Substitutions in an antibody against a TalC/MipB family aldolase

The antibody Fv covers a patch of a bacterial TalC/MipB family fructose-6-phosphate aldolase where helical residues meet neighbouring loops, mixing hydrophobic, polar and charged side chains. All structures and outcomes here come from computation, and none was measured in an experiment.

Target sequence: MHTLASQGIKTNVTLIFSVAQGLMAAKSGATYISPFVGQLDDGGNEGLKLIRDLRTVMDNYGFSTEIIASSLRTIKDVEEVAIASSHIAAIPEALIPSLWEHALTTEGIAQYTRDWGNMNGPT

Starting design: VH: EVQLVESGGGLMRPGGSLKLSCAASGFTFSDLGMSWVRQTPEKRLEWVAYISSSGRRIYYADTEKGRFTISRDNAKNTLYLQLSSLKIEDTAMYYCVRLSYSGGFIDYWGQGTSVTVSS VL: DIKMTQSPSSMYASLGERVTFTCKASQDVMQLVSWFQQRPGKSPKTLIYRASILADGVPSRFSGSGSGQDYSLTISSLEYEDMGVYFCLQDLDYPRTFGGGTKLELK

The two are predicted to dock like this:
């Protein structure tokens, strides 16, 4: 799996499965935290709720830490984490053709297929 | 104590159908995702199917797509696997497995139930 | 599909030896790797999850490590009860896929 919006210079604390884990990583100065949505869903937890809660915590405390929603399995998963205000979505290679079809029907978005992080500002 | 007890295996001819059951106890069954994993006579392990705690998300291995149906009855604490159009390569020990709430890894395995498909 | 490759298919070791099993993924699996032990005639049992975390009740002589595509399971000092087959599994994506297993036998 490739992270489409890697900056290449900062820390990414992966394997985030709880708000407490994400908060501790942000307080430690992590540039990114990577909640693993699919694995939480597999166990019966709500991965999307974790995304929403982490975003709320980051915003409430003013952390510059950004959320990379990871372990996404369907186009619906990608759309839902974007709606839940994840900063970045790590898109599996297998989903990219489906995103291309969607992006082509919505004009102009095709040039951004390698970088999902529109909410990060710089592209 | 967590227990997963499979049943319903047997000897079948190709093209037959069989329904496997897995009775769960010792935990809140409706909270957790479940899967079926099989072990071939060559001792290889193959993931077969996944079902979410609510039953709303389901994934199948590509080789079983369209022939197998995973389901669950949360009121009876039971997981099912309907095997249809059986092939010789479906011969295996079928295990019921539980996925951990904290990260979806397999944390408990059942005892297995044997399915043999031969002509 | 993500392929998990274990080699060799079997190995021999003496009691008290350090034994290391390896597992290679066809792509980065983000440390979402589990290890299982299957003793003769028994169901598999989870030893390690998330590459390095011991499951409850697993003796401390077992440890796991790795990142990216390369993962290993180590028994620091082999005991008689450790005979069996060891499997890795990637937990990243569906279909979840197992390695082919490595059988551990006493010399």
């Amino acid at each position: 799996m490739h992270t489409l919006a890697s900056q290449g210079i900062k820390t990414n604390v992966t394997l985030i499965f709880s708000v407490a884990q994400g908060l501790m990583a942000a307080k430690s100065g992590a540039t990114y935290i990577s909640p693993f949505v699919g694995q939480l869903d597999d166990g019966g937890n709500e991965g999307l709720k974790l995304i929403r809660d982490l975003r709320t915590v980051m915003d409430n405390y003013g952390f510059s830490t950004e959320i990379i929603a990871s372990s996404l399995r369907t186009i619906k998963d990608v759309e839902e984490v974007a709606i839940a205000s994840s900063h970045i979505a790590a898109i599996p290679e297998a989903l990219i053709p489906s995103l291309w079809e969607h992006a082509l029907t919505t004009e102009g978005i095709a040039q951004y297929t390698r970088d999902w992080g529109n909410m990060n500002g710089p592209t | 104590e967590v227990q997963l007890v499979e049943s319903g295996g047997g000897l079948m001819r190709p093209g037959g159908s069989l329904k496997l059951s897995c009775a769960a106890s010792g935990f809140t069954f409706s909270d957790l995702g479940m899967s079926w994993v099989r072990q071939t006579p060559e001792k290889r392990l193959e993931w077969v199917a996944y079902i979410s705690s609510s039953g709303r998300r389901i994934y199948y291995a590509d080789t079983e797509k369209g022939r197998f149906t995973i389901s669950r009855d949360n009121a009876k604490n039971t997981l099912y696997l309907q095997l249809s159009s059986l092939k010789i390569e479906d011969t295996a020990m079928y295990y019921c497995v539980r996925l951990s709430y904290s990260g979806g890894f397999i944390d408990y395995w059942g005892q297995g139930t044997s399915v043999t498909v031969s002509s | 599909d993500i392929k998990m490759t274990q080699s060799p298919s079997s190995m021999y070791a003496s009691l008290g030896e350090r034994v290391t099993f390896t597992c290679k993924a066809s792509q980065d699996v983000m440390q979402l790797v589990s290890w299982f032990q299957q003793r003769p005639g028994k169901s598999p049992k989870t030893l390690i999850y998330r590459a390095s975390i011991l499951a409850d009740g697993v003796p401390s002589r077992f440890s796991g490590s790795g990142s990216g595509q390369d993962y290993s399971l180590t028994i620091s000092s082999l005991e008689y009860e450790d005979m069996g087959v060891y499997f890795c599994l990637q937990d990243l994506d569906y279909p979840r896929t197992f390695g082919g297993g490595t059988k551990l036998e006493l010399k």

Antibody residues are marked VH or VL and numbered sequentially along each chain; unmarked residues belong to the target. At the outset, VL faces L15, F17, F36, Q39, D42 and R73, while VH meets Q39, D42, G44, N45 and D77. Each trial is made on the running best and compared with it, beginning with the starting design.

Trial 1. What follows from VH S53→A / VL L32→M, in CDR-H2 and CDR-L1? Result: The pair ranks worse and is dropped. VH S53 only grazes G44, whereas VL L32 rests against L15, F36 and Q39. The variant cannot be placed reliably on the target, so its contacts are unknown. Flexible methionine may fill the site less well than branched leucine, but the loss of the serine hydroxyl could also matter.

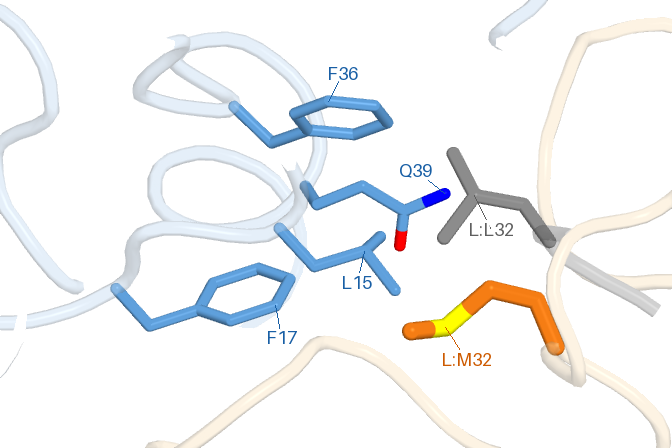
VL L32→M beside L15, F17, F36 and Q39, with the old side chain gray, the new one orange and target residues blue. Throughout, dashed lines are the polar contacts of just the one model drawn; a bond that most other predictions lack is treated as absent in the text.

Trial 2. How does the design fare with VH R56→D / VH Y101→K, in CDR-H2 and CDR-H3? Result: It comes out ahead in the prediction and becomes the running best, keeping both substitutions. Neither arginine nor aspartate at VH 56 makes lasting contact with the target. VH Y101 lies against G44 and N45 and hydrogen-bonds to N45; the lysine keeps contact with N45, now with a backbone hydrogen bond. A positive charge may suit this acidic stretch of the target, though neither substitution can be credited alone.

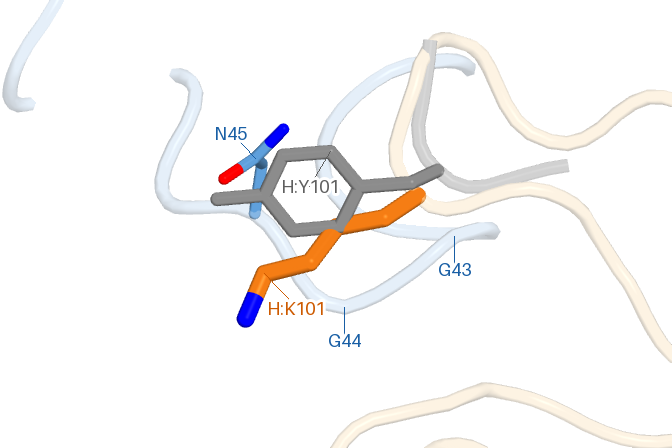
VH Y101→K beside G43, G44 and N45.

Trial 3. What is the effect of VL Y94→K in CDR-L3? Result: It is predicted to be strongly deleterious and is not kept. The tyrosine hydrogen-bonds to D42 and lies against both D42 and R73. With lysine, no dependable pose emerges. Although lysine could in principle pair with D42, it lacks the ring and would bring positive charge close to R73 and VL R96.

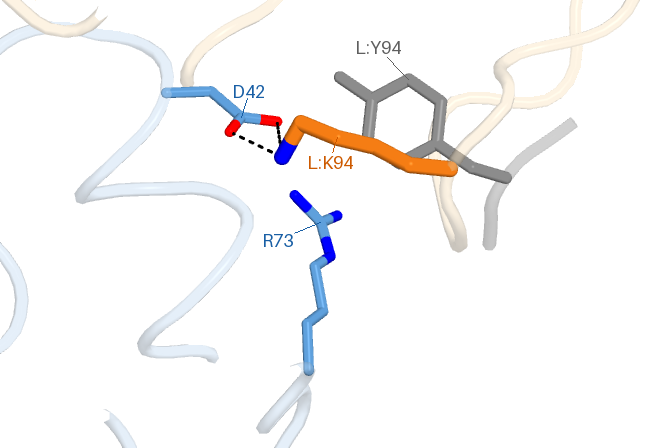
VL Y94→K beside D42 and R73.

Trial 4. Where does VL R50→A, in CDR-L2, leave the design? Result: It scores below the running best, so arginine stays. VL R50 leans on F17, whereas alanine touches L15. VH F105 picks up contact with F17, and the backbone hydrogen bond from VL L92 to Q39 disappears. The long arginine side chain probably covers the aromatic ring in a way that these rearrangements cannot replace.

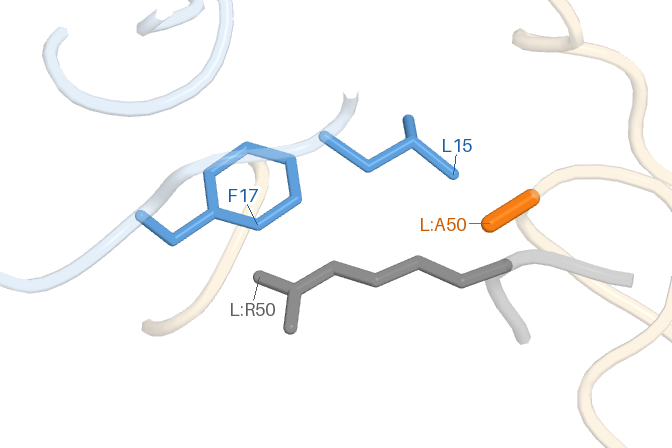
VL R50→A beside L15 and F17.

Trial 5. What does VH S54→D do in CDR-H2? Result: The variant ranks better and takes over as the running best. The serine has no stable partner on the target, while aspartate hydrogen-bonds to N45, whose amide is a natural donor for a carboxylate. Other hydrogen bonds appear too: VH S53 to N45, VH Y50 to the D42 backbone, and VH G33 to G43, backbone to backbone. VH K101 gives up its contacts with N45. The gain plausibly reflects this whole network settling around the target.

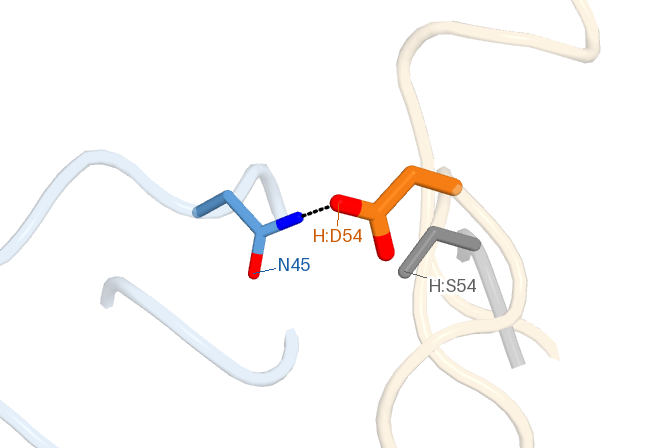
VH S54→D beside N45.

Trial 6. How is VH D31→P received in CDR-H1? Result: It is predicted to be neutral, and the running best is unchanged. Aspartate and proline both merely brush G43 and G44. Removing the charge and constraining the backbone seem to matter little at this edge of the interface.

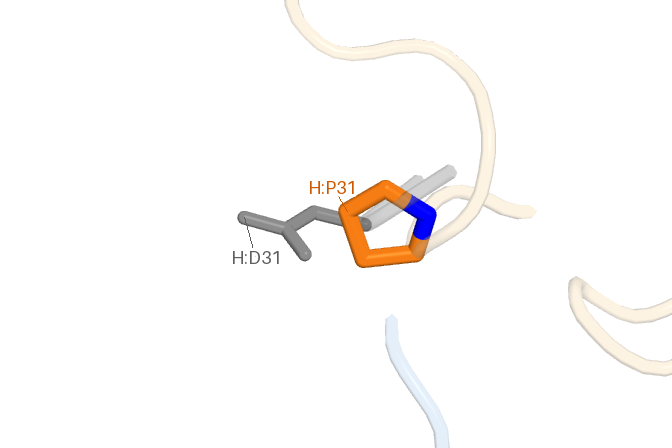
VH D31→P, with no target residue close enough to be drawn.

Trial 7. What happens with VH S102→G in CDR-H3? Result: The variant scores about level with the running best and is not adopted. Either residue makes only glancing contact with F17 and L40, so the serine side chain seems dispensable. The hydrogen bond from VH S53 to N45 is lost, as is a salt bridge that VH K101 makes with E46 in the running best, which suggests that neither is decisive.

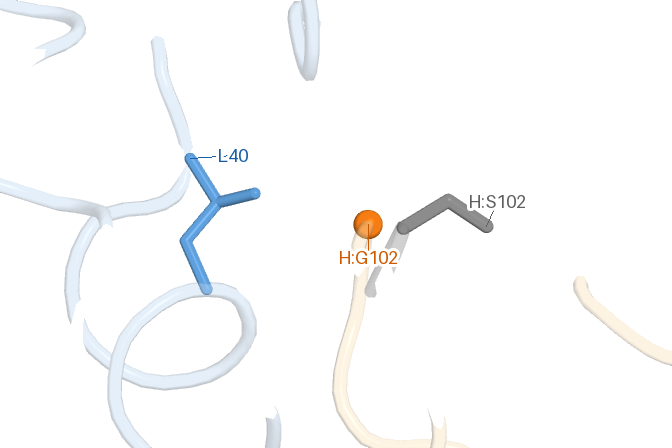
VH S102→G beside L40.

Trial 8. How does VH G104→D, in CDR-H3, compare? Result: It comes out behind in the prediction, and glycine is retained. VH G104 forms a hydrogen bond with Q39 from backbone to backbone. Aspartate loses that bond and instead presses against F17 and Q39, while VL M30 gains contact with T14. A side chain here probably obstructs the close approach of the backbones, and a carboxylate is a poor neighbour for a phenyl ring.

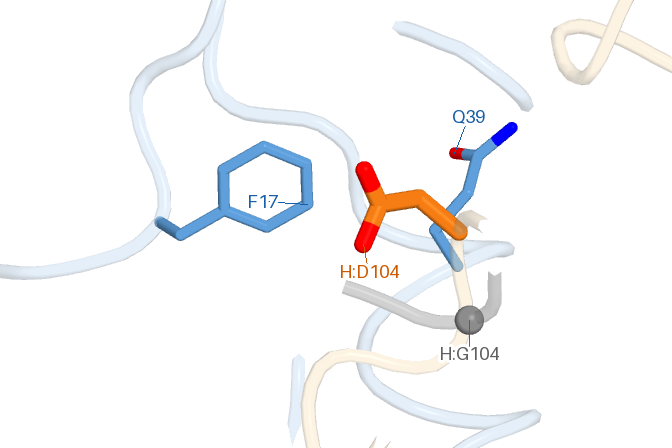
VH G104→D beside F17 and Q39, with the old binder laid onto the new pose.

Trial 9. What comes of VH S100→R in CDR-H3? Result: By the model, the variant is far less likely to bind, and it is set aside. Arginine, like serine, scarcely reaches G43. Elsewhere, VH S53 loses its hydrogen bond to N45 and VL Q31 leaves L15. In exchange, VH K101 bonds to G44 through their backbones, VL R50 bonds to the L15 backbone, and VL M30 meets T14. These shifts do not explain so large a drop; the bulky residue may disturb the loop itself.

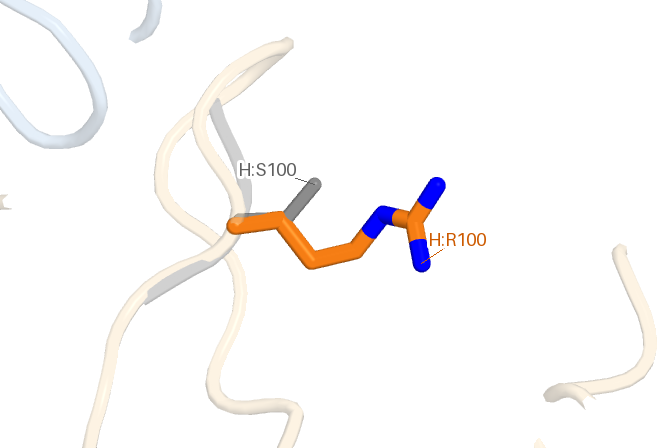
VH S100→R, with no target residue close enough to be drawn.

Trial 10. How does the design respond to VL Y94→D in CDR-L3? Result: It ranks far worse, so tyrosine stays. The model finds no trustworthy pose to replace the one in which VL Y94 bonds to D42 and rests on D42 and R73. Aspartate might complement R73 but would repel D42. Since both charges fare badly here, the likely need is for tyrosine's broad ring and uncharged hydroxyl.

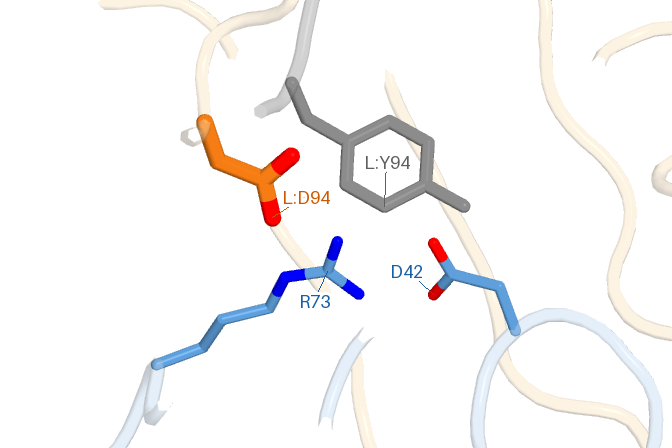
VL Y94→D beside D42 and R73.

Trial 11. What is the outcome of VH S100→L / VL R50→K, in CDR-H3 and CDR-L2? Result: The pair is predicted to be deleterious and is discarded. Leucine remains as marginal to G43 as serine, and lysine preserves the arginine's contact with F17. VH K101 gains a backbone bond to G44 and VL L32 gains contact with F17, but VH L99 comes away from D42. Bulk at VH 100 or the missing guanidinium at VL 50 could be responsible; both readings agree with the earlier trials at these positions.

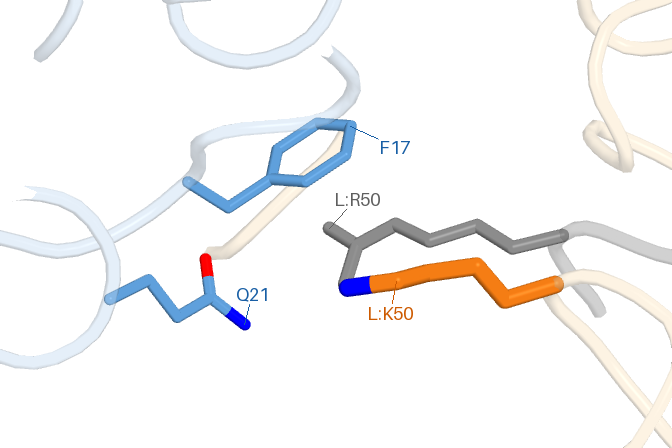
VL R50→K beside F17 and Q21.

Trial 12. What does VH G33→L bring to CDR-H1? Result: The variant falls far behind in the prediction and is not carried forward. The glycine backbone hydrogen-bonds to the backbone of G43, and with leucine the placement of the antibody becomes uncertain. Two glycines can approach very closely, probably leaving no room for a branched side chain.

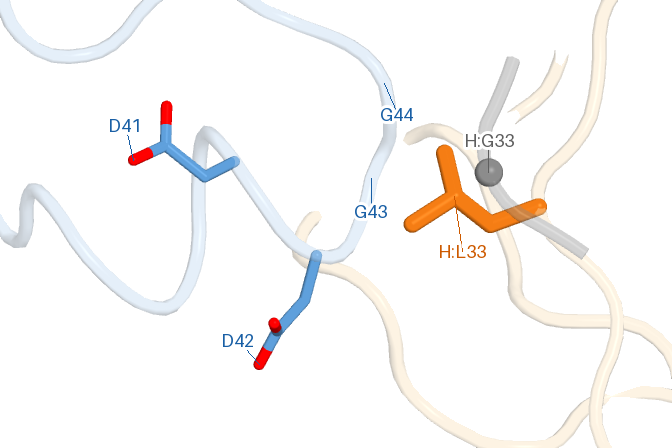
VH G33→L beside D41, D42, G43 and G44.

Trial 13. How does VH D31→L, in CDR-H1, turn out? Result: It ranks about the same, and aspartate remains. Leucine skims G43 and G44 just as aspartate does. Together with the proline result, this suggests that the target makes little use of the side chain here.

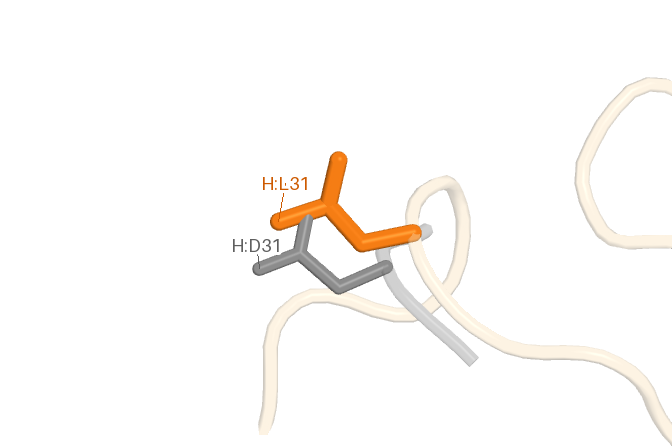
VH D31→L, with no target residue close enough to be drawn.

Trial 14. What is the effect of VL L92→W in CDR-L3? Result: It is predicted to be beneficial and joins the running best. Leucine contributes a backbone hydrogen bond to Q39. Tryptophan keeps it and adds packing against F36 and S71. The large indole apparently reaches surface that leucine leaves uncovered, giving F36 an aromatic partner without displacing the backbone.

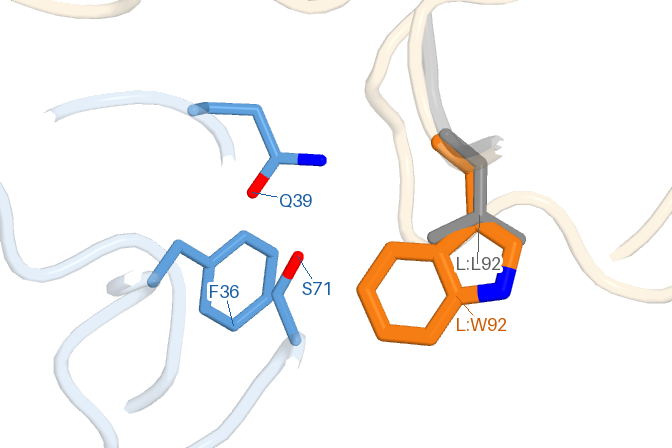
VL L92→W beside F36, Q39 and S71.

Trial 15. How does the design fare with VL L32→Y in CDR-L1? Result: It scores far below the running best, which keeps its leucine. VL L32 nestles among L15, F17, F36 and Q39, whereas the tyrosine variant yields no convincing pose. This mostly hydrophobic site seems closely matched to leucine's shape, and a rigid ring with a polar tip may be too large for it.

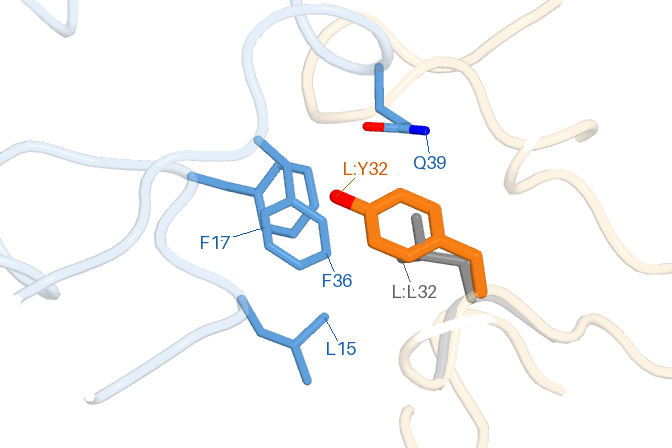
VL L32→Y beside L15, F17, F36 and Q39, with the variant laid onto the earlier design's pose.

The best design overall carries VH S54→D / VH R56→D / VH Y101→K / VL L92→W. It ranks far better than the start, and its predicted interface is moderately confident.

Final design: VH: EVQLVESGGGLMRPGGSLKLSCAASGFTFSDLGMSWVRQTPEKRLEWVAYISSDGDRIYYADTEKGRFTISRDNAKNTLYLQLSSLKIEDTAMYYCVRLSKSGGFIDYWGQGTSVTVSS VL: DIKMTQSPSSMYASLGERVTFTCKASQDVMQLVSWFQQRPGKSPKTLIYRASILADGVPSRFSGSGSGQDYSLTISSLEYEDMGVYFCLQDWDYPRTFGGGTKLELK

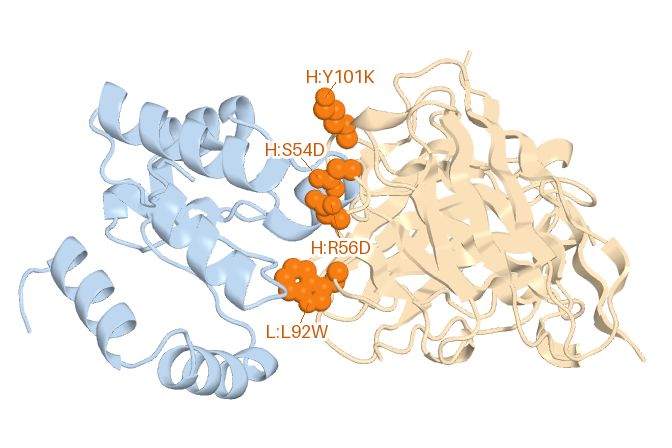
The whole final complex, with the target pale blue, the binder pale orange and the side chains that differ from the start as orange spheres.

On the hydrophobic side of this target, around L15, F17 and F36, the predictions favor leucine at VL 32, tryptophan at VL 92 and a long arginine at VL 50, with VL M30 and VL Q31 adding cover. At D42 and R73 they favor tyrosine at VL 94, alongside the salt bridge from VL R96 to D42. N45 suits hydrogen-bonding partners, notably aspartate at VH 54, while VH K101 pairs with E46 in the final model, although its own contribution is not isolated.

The predictions also favor glycine at VH 33 and VH 104, where the backbone bonds to G43 and Q39, and a small serine at VH 100. VH 31 tolerates varied side chains and VH 102 tolerates glycine, without gain. The changes to avoid, by the model, are bulk at those backbone contacts or at VH 100, either charge at VL 94, truncation of VL 50 and a large ring at VL 32.